Q: The target is a pyocin immunity protein from Burkholderiales.

Its sequence: MDTDQLVSFLGHSSVHGALDAFLSAHGITRRPRLSDSYPYKVATPVPGLALAFEDSAQVQALHMARKSDGEFVLHELYFDCDPKKHSGAFFQGLLPLGMGAARSMAQIEAALGTPRVRRDTTNPRFPGLFASYLAKEGIVVQLKFTDAEGSALKFVRVGLLDSRHVAQGLA

The starting nanobody, numbered sequentially along its chain: QVQLQESGGGLVQAGGSLRLSCAVSGISVSELVFYWYRQAPGKQRELVAIILNDGSTIYADSAKGRFTISRDNTKNTVYLQMDNLKPEDTAVYYCNALFEFDRYWGQGTQVTVSS

Folding the sequences together gives this model.
């Protein structure tokens, strides 16, 4: 599955023809519905890769930049990269936006540069390093590492810039 | 196990005030992003307010200037102060917490505003 092509679909609705065709071609037949339990997540056949849709009311309330009409907008890609998860149940593919096979903060910095937000934590219940990037116009990358040194990636979120990111100083 | 429990709902006259609480167990409120949603009968769920883990807040247009979301780390509780209530604010109010990619819901508390 081409993860940079997925990034290009951020902002499109679940009924947008090219996105619908792409999902179908990759064996993803589920689409979000208002009758589903919130949040509107769609699992993919790729381990550790999930798609998040948001309803139009929330898209408007958070000022997400939509690209097409429809009730549900693809707003975020979630990559669970934590190797401590079930055997093989984590994302091992190429990350989008030039991150590729990067899995440490040093490798991410080599690919994306200095993060706009960096927050080290020593909280033993939630250890890690958190970093955020404005990777290109309207696209945010948020990463968490399993330790404060950034030696192993826990997750990556790639999504639309919204009011929450603006409130935290990302844009 | 993360659990959320709303309280503080009830019947109030228009122009009045209520304070909703969302008590959290199983995790510190400082690690979470919190949302208040509301849902009136026959209507879609509506965002009311967000408090981010750094303390920043976001309000829906319907809530701006009248509602205040806040957090008390000592009591591990999130609040929604609702002032100048209107009949249109009648709904079940839900707190929702986001930790990383997971969401947790409370059971809801009824708010009824009489004219």
């Amino acid at each position: 599955m081409d993860t940079d092509q997925l990034v290009s679909f951020l902002g499109h609705s679940s009924v947008h023809g090219a996105l619908d065709a792409f999902l179908s071609a990759h064996g993803i037949t589920r689409r979000p519905r208002l009758s589903d339990s919130y949040p509107y997540k769609v699992a993919t056949p790729v381990p550790g890769l999930a798609l998040a849709f948001e309803d139009s009311a929330q898209v408007q309330a958070l000022h997400m930049a939509r690209k097409s009409d429809g009730e549900f907008v693809l707003h975020e890609l979630y990559f669970d990269c934590d190797p401590k998860k079930h055997s093989g149940a984590f994302f091992q593919g190429l990350l989008p936006l030039g991150m590729g096979a990067a899995r440490s903060m040093a490798q991410i910095e080599a690919a994306l540069g200095t993060p706009r937000v960096r927050r080290d934590t020593t909280n033993p219940r939630f250890p890690g390093l958190f970093a955020s990037y404005l990777a290109k116009e309207g696209i945010v990358v948020q990463l968490k590492f399993t330790d404060a040194e950034g030696s192993a990636l826990k997750f990556v979120r790639v999504g639309l810039l919204d009011s929450r990111h603006v409130a935290q100083g990302l844009a | 196990q993360v659990q959320l429990q709303e309280s503080g709902g009830g019947l109030v006259q228009a122009g009045g005030s209520l304070r909703l609480s969302c008590a959290v167990s199983g995790i510190s409120v400082s690690e979470l992003v919190f949302y208040w949603y509301r849902q009136a009968p026959g209507k879609q769920r509506e965002l009311v307010a967000i408090i981010l883990n750094d303390g920043s807040t976001i309000y829906a247009d319907s809530a701006k200037g009248r509602f205040t979301i806040s957090r008390d780390n000592t009591k591990n509780t999130v609040y929604l102060q609702m002032d100048n209530l209107k009949p249109e604010d009648t709904a079940v109010y839900y707190c929702n917490a986001l930790f990383e990619f997971d969401r947790y819901w409370g059971q809801g508390t009824q708010v009824t505003v009489s004219s």

A: Every structure and outcome here is predicted, and none comes from measurement.

Q: What does R103K do in the binder's CDR3?

A: It gives a poorer predicted binder than the start, which remains the reference. Arginine lies against target Y38 and P39, whereas lysine keeps only P39, and hydrogen bonds to target A167 and R157 disappear elsewhere. These losses seem to outweigh any relief from arginine's closeness to positively charged target R164.

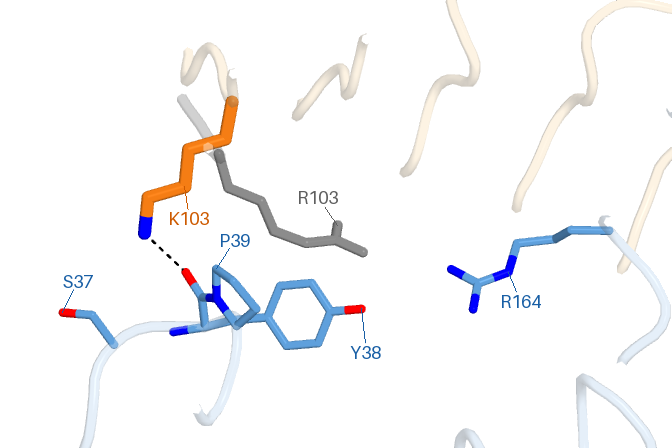
R103K near target Y38, P39 and R164, with the old side chain gray, the new one orange and target residues blue. The close-ups each come from a single predicted structure, whose polar contacts are dashed; the text counts only contacts that most of the models share.

Q: What about S28D with Y35F, both in CDR1?

A: The calculation strongly disfavors the pair, and no reliable pose emerges. Binder S28 only grazes target R125, while binder Y35 hydrogen-bonds to target R164. Losing the tyrosine hydroxyl is a plausible cause, though neither swap is isolated.

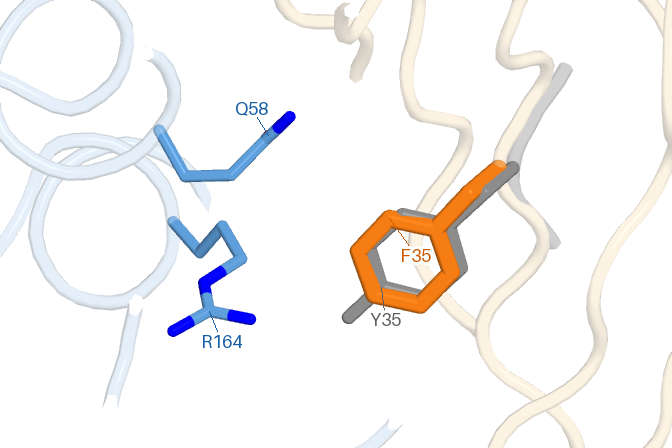
Y35F with target Q58 and R164.

Q: And I50D in CDR2?

A: It is expected to reduce affinity sharply. Isoleucine rests against target R164. Aspartate could in principle pair with that arginine, but the variant has no dependable pose, perhaps because burying a charge here is costly.

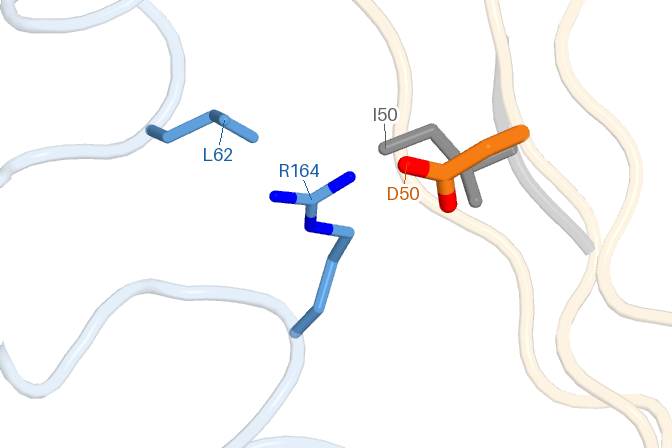
I50D with target L62 and R164.

Q: How does L52I fare in the same loop?

A: It underperforms badly in silico. Leucine fits against target R164 and Q168, while the variant cannot be placed with confidence. Isoleucine is similarly hydrophobic but branches nearer the backbone, so shape probably matters here.

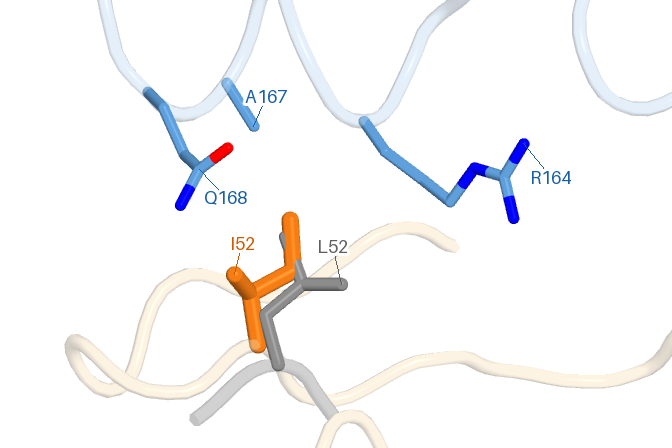
L52I with target R164, A167 and Q168.

Q: What if S28K in CDR1 accompanies I58L in CDR2?

A: The result is a much poorer predicted binder, with an uncertain pose. Binder I58 sits against target S163, R164 and A167, while binder S28 hardly reaches target R125. Leucine might fit that helix poorly, or lysine might repel the nearby arginine; the effects cannot be separated.

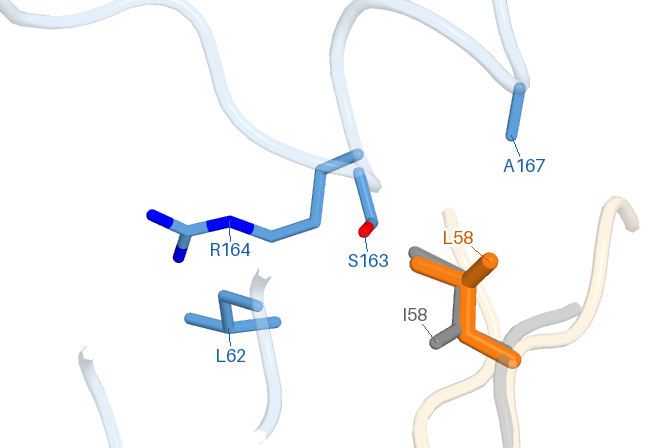
I58L with target S163, R164 and A167.

Q: What happens with E31D in CDR1?

A: It is disfavored by the calculation. Both acids hydrogen-bond to target N123, but the shorter aspartate no longer lies against target F126, suggesting that reach matters. Elsewhere, binder G26 gains a backbone hydrogen bond to target R125, while binder E100 loses its own to target R157.

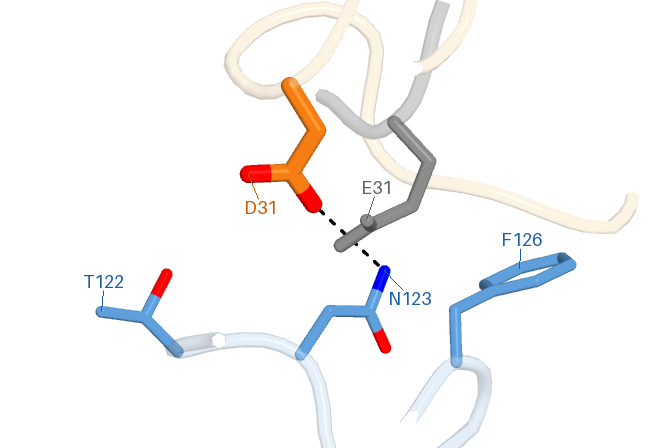
E31D with target N123 and F126.

Q: And I58A by itself?

A: This swap is expected to reduce affinity. Alanine gives up isoleucine's contacts with target S163, R164 and A167, touching target A61 in a shifted pose. Binder I50 moves from target R164 to L62, and binder S56 loses its hydrogen bond to target A167. Isoleucine's bulk and shape may hold CDR2 in register.

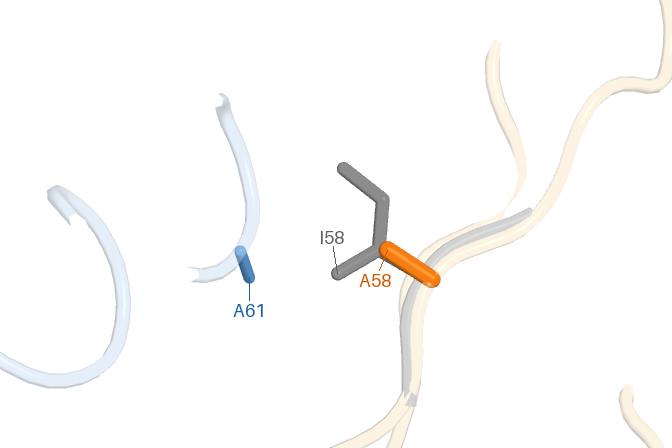
I58A near target A61, with the old binder laid onto the new pose.

Q: What comes of L98V in CDR3?

A: It underperforms the reference in silico. Leucine brushes target R157, whereas the shorter valine makes no lasting target contact. Binder E100 also loses its backbone hydrogen bond to that arginine, so position 98 may help seat the loop.

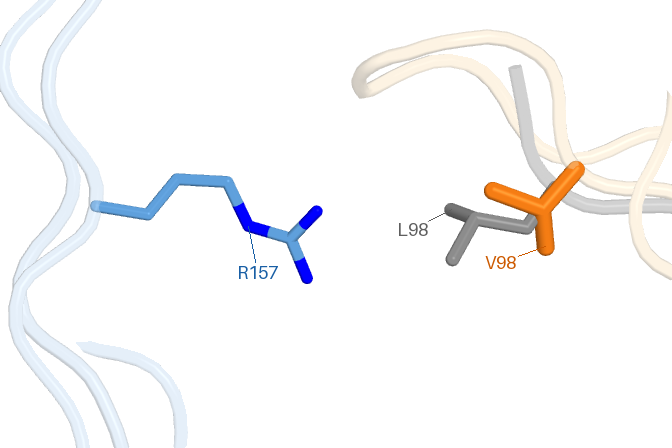
L98V with target R157.

Q: Further along CDR3, what about D102W?

A: The calculation disfavors it heavily. Aspartate only skims target K41, and tryptophan leaves no trustworthy pose. That faint contact does not explain so large an effect, although added bulk or lost negative charge could contribute.

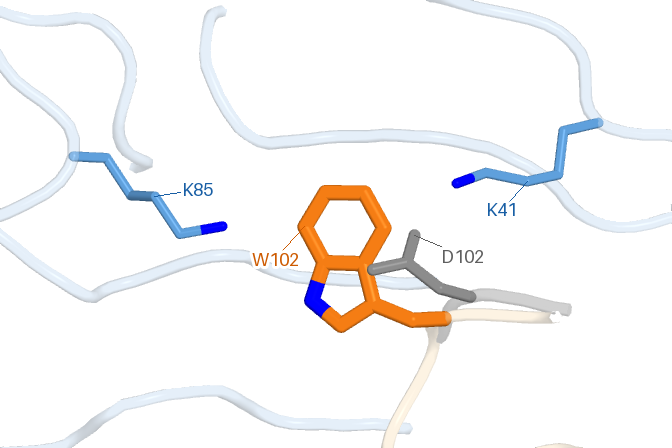
D102W with target K41 and K85.

Q: How does S56W do in CDR2?

A: It is a far poorer predicted binder. Serine nestles against target A167 and hydrogen-bonds to its backbone. The variant has no convincing pose, possibly because an indole ring cannot fit where a small hydroxyl sits so close.

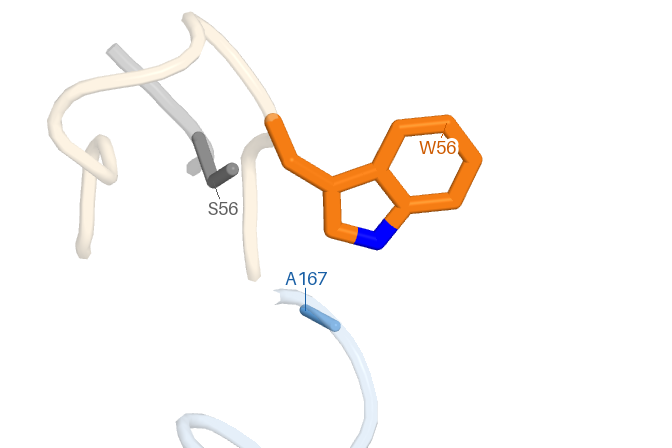
S56W with target A167.

Q: What about I50L in CDR2 together with E100Y in CDR3?

A: Together they are expected to reduce affinity. Binder E100 forms salt bridges with target K144 and K154, lies against F155 and bonds through its backbone to R157. Tyrosine trades all that for contact with target F126. Binder position 50 also leaves target R164 and merely grazes L62. The lost charge pairing is a likely contributor, but either swap could matter.

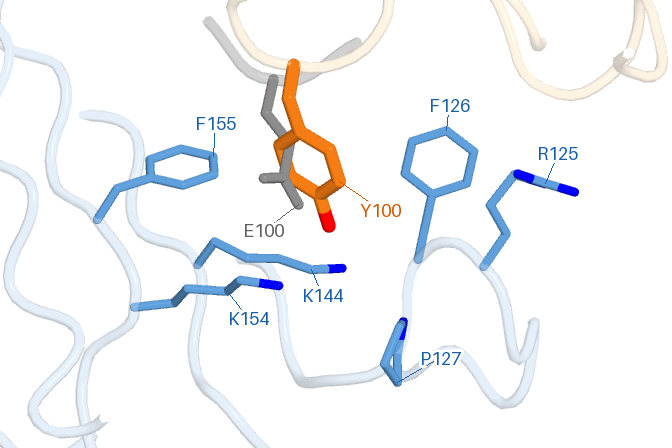
E100Y with target F126, K144, K154 and F155.

Q: And Y35P in CDR1?

A: It underperforms by a wide margin in silico, with no settled pose. Proline cannot make tyrosine's hydrogen bond to target R164 and may distort the backbone. Both replacements at this position lack the hydroxyl, which hints at its importance.

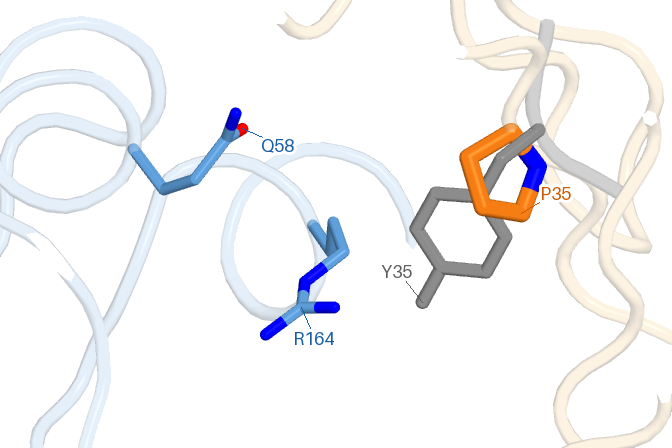
Y35P with target Q58 and R164.

Q: What does N53S do in CDR2?

A: The calculation disfavors it. Asparagine hydrogen-bonds to target Q168, while serine keeps no steady contact, presumably being too short. The starting sequence is still the reference.

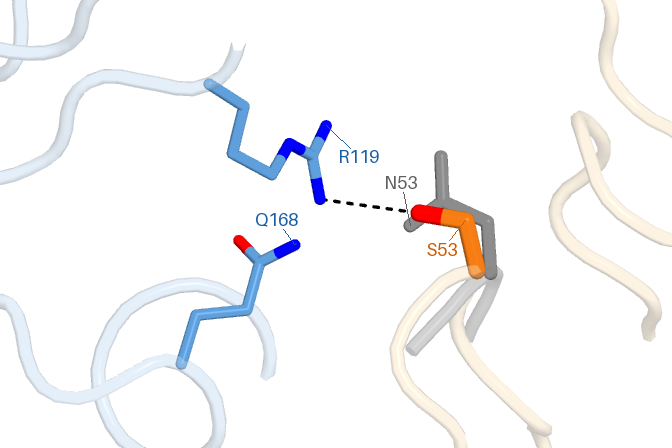
N53S with target R119 and Q168.

Q: How about F101L in CDR3?

A: It is a better predicted binder and becomes the reference. Phenylalanine contacts target K41, A52 and Y78. Leucine keeps target Y78, adds D80, F155 and R157, and makes a backbone hydrogen bond to K41. Binder Q44 also gains a hydrogen bond to target D55. The smaller, nonplanar side chain appears to settle better against the target's strands.

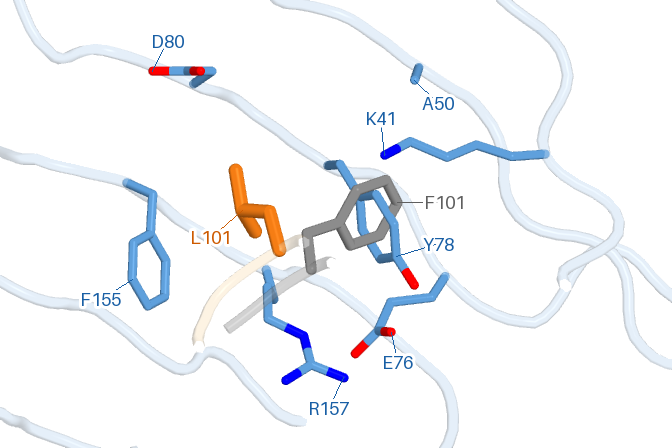
F101L with target K41, Y78, D80, F155 and R157.

Q: With F101L carried forward, what does I58D do?

A: A large drop in affinity is expected, and the pose becomes uncertain. A short, charged group replaces the isoleucine lying along target S163, R164 and A167. As with alanine, the likely problem is the loss of a well-fitted hydrophobic surface.

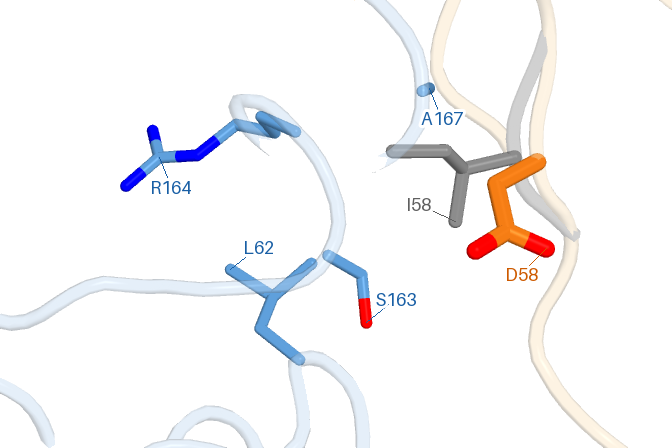
I58D laid onto the earlier design's pose, with target S163, R164 and A167.

Q: And D54N in CDR2?

A: It outperforms the reference in silico and is kept alongside F101L. Aspartate lightly touches target Q168, and asparagine lightly touches both A167 and Q168. Such faint contacts explain little, though a neutral amide may suit nearby backbone carbonyls better than an acid does.

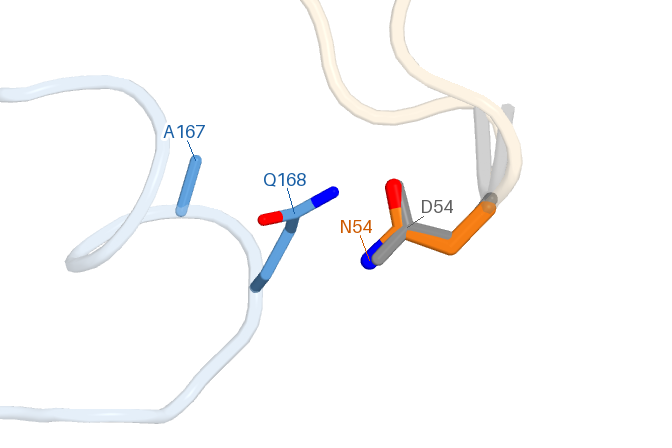
D54N with target A167 and Q168.

Q: What happens with E31L in CDR1?

A: Predicted binding is about unchanged, so the reference keeps glutamate. Leucine loses the hydrogen bond to target N123 but still lies against F126. Aspartate does the reverse and is disfavored, suggesting that side-chain bulk counts for more here than that bond.

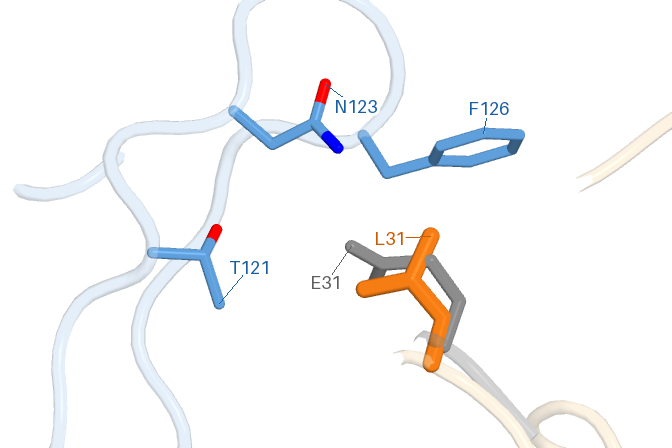
E31L with target N123 and F126.

Q: What about N53D in CDR2 with L98E in CDR3?

A: The pair is favored by the calculation and carried forward. In the current reference, binder N53 only brushes target Q168, whereas aspartate hydrogen-bonds to it. Glutamate turns leucine's glancing contact with target R157 into a salt bridge. Binder E100 regains its backbone hydrogen bond to that arginine, while binder R103 loses contact with target Y38. Both acids find plausible partners, so neither alone gets the credit.

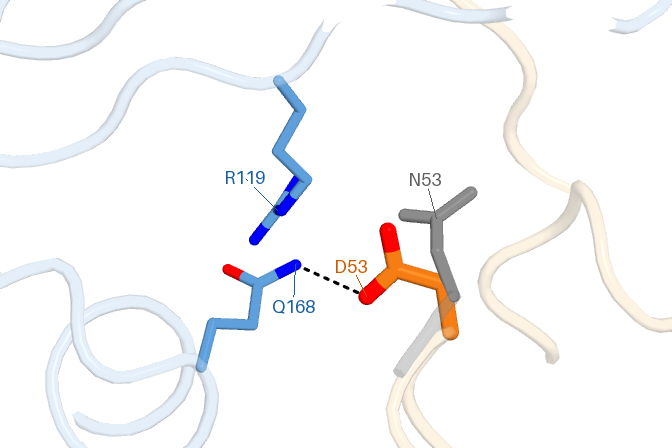
N53D with target R119 and Q168.

Q: Which design comes out best overall?

A: The one combining N53D, D54N, L98E and F101L. It is a far better predicted binder than the start, with a confidently modelled interface.

Its sequence: QVQLQESGGGLVQAGGSLRLSCAVSGISVSELVFYWYRQAPGKQRELVAIILDNGSTIYADSAKGRFTISRDNTKNTVYLQMDNLKPEDTAVYYCNAEFELDRYWGQGTQVTVSS

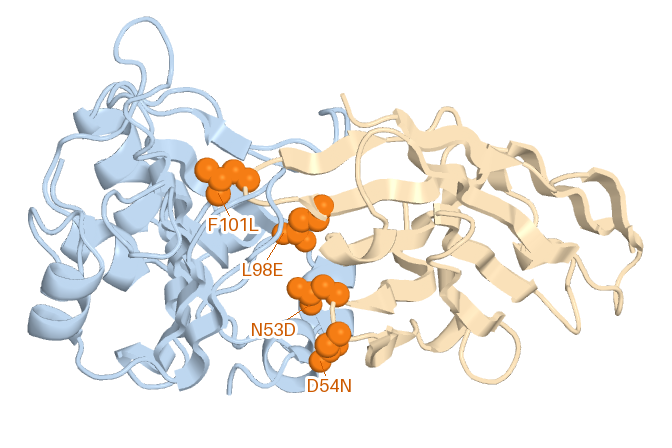
The whole final complex, with the target pale blue, the binder pale orange and side chains that differ from the start as orange spheres.

Q: What does this target want from a binder?

A: Along the target's strands, the predictions favor acids facing basic residues: binder E100 against target K144 and K154, and probably binder E98 against target R157. Beside them, leucine is preferred to phenylalanine at binder position 101.

On the target helix spanning S163 to Q168, they favor closely fitted hydrophobic side chains, binder I50, L52 and I58. Polar groups surround these, with binder Y35 hydrogen-bonding to target R164, binder D53 to target Q168, and binder N54 and S56 to the backbone of target A167. Elsewhere, binder I27 and F99 cover target F126, and binder R45 and W105 meet target Y38, though no swap tests these positions. Binder position 31 accepts glutamate or leucine.

The predictions argue against aspartate at binder positions 50 and 58, altered branching at 52, tryptophan at 56 or 102, lysine at 103, replacing Y35, and shortening the side chains at 31, 53, 58 or 98.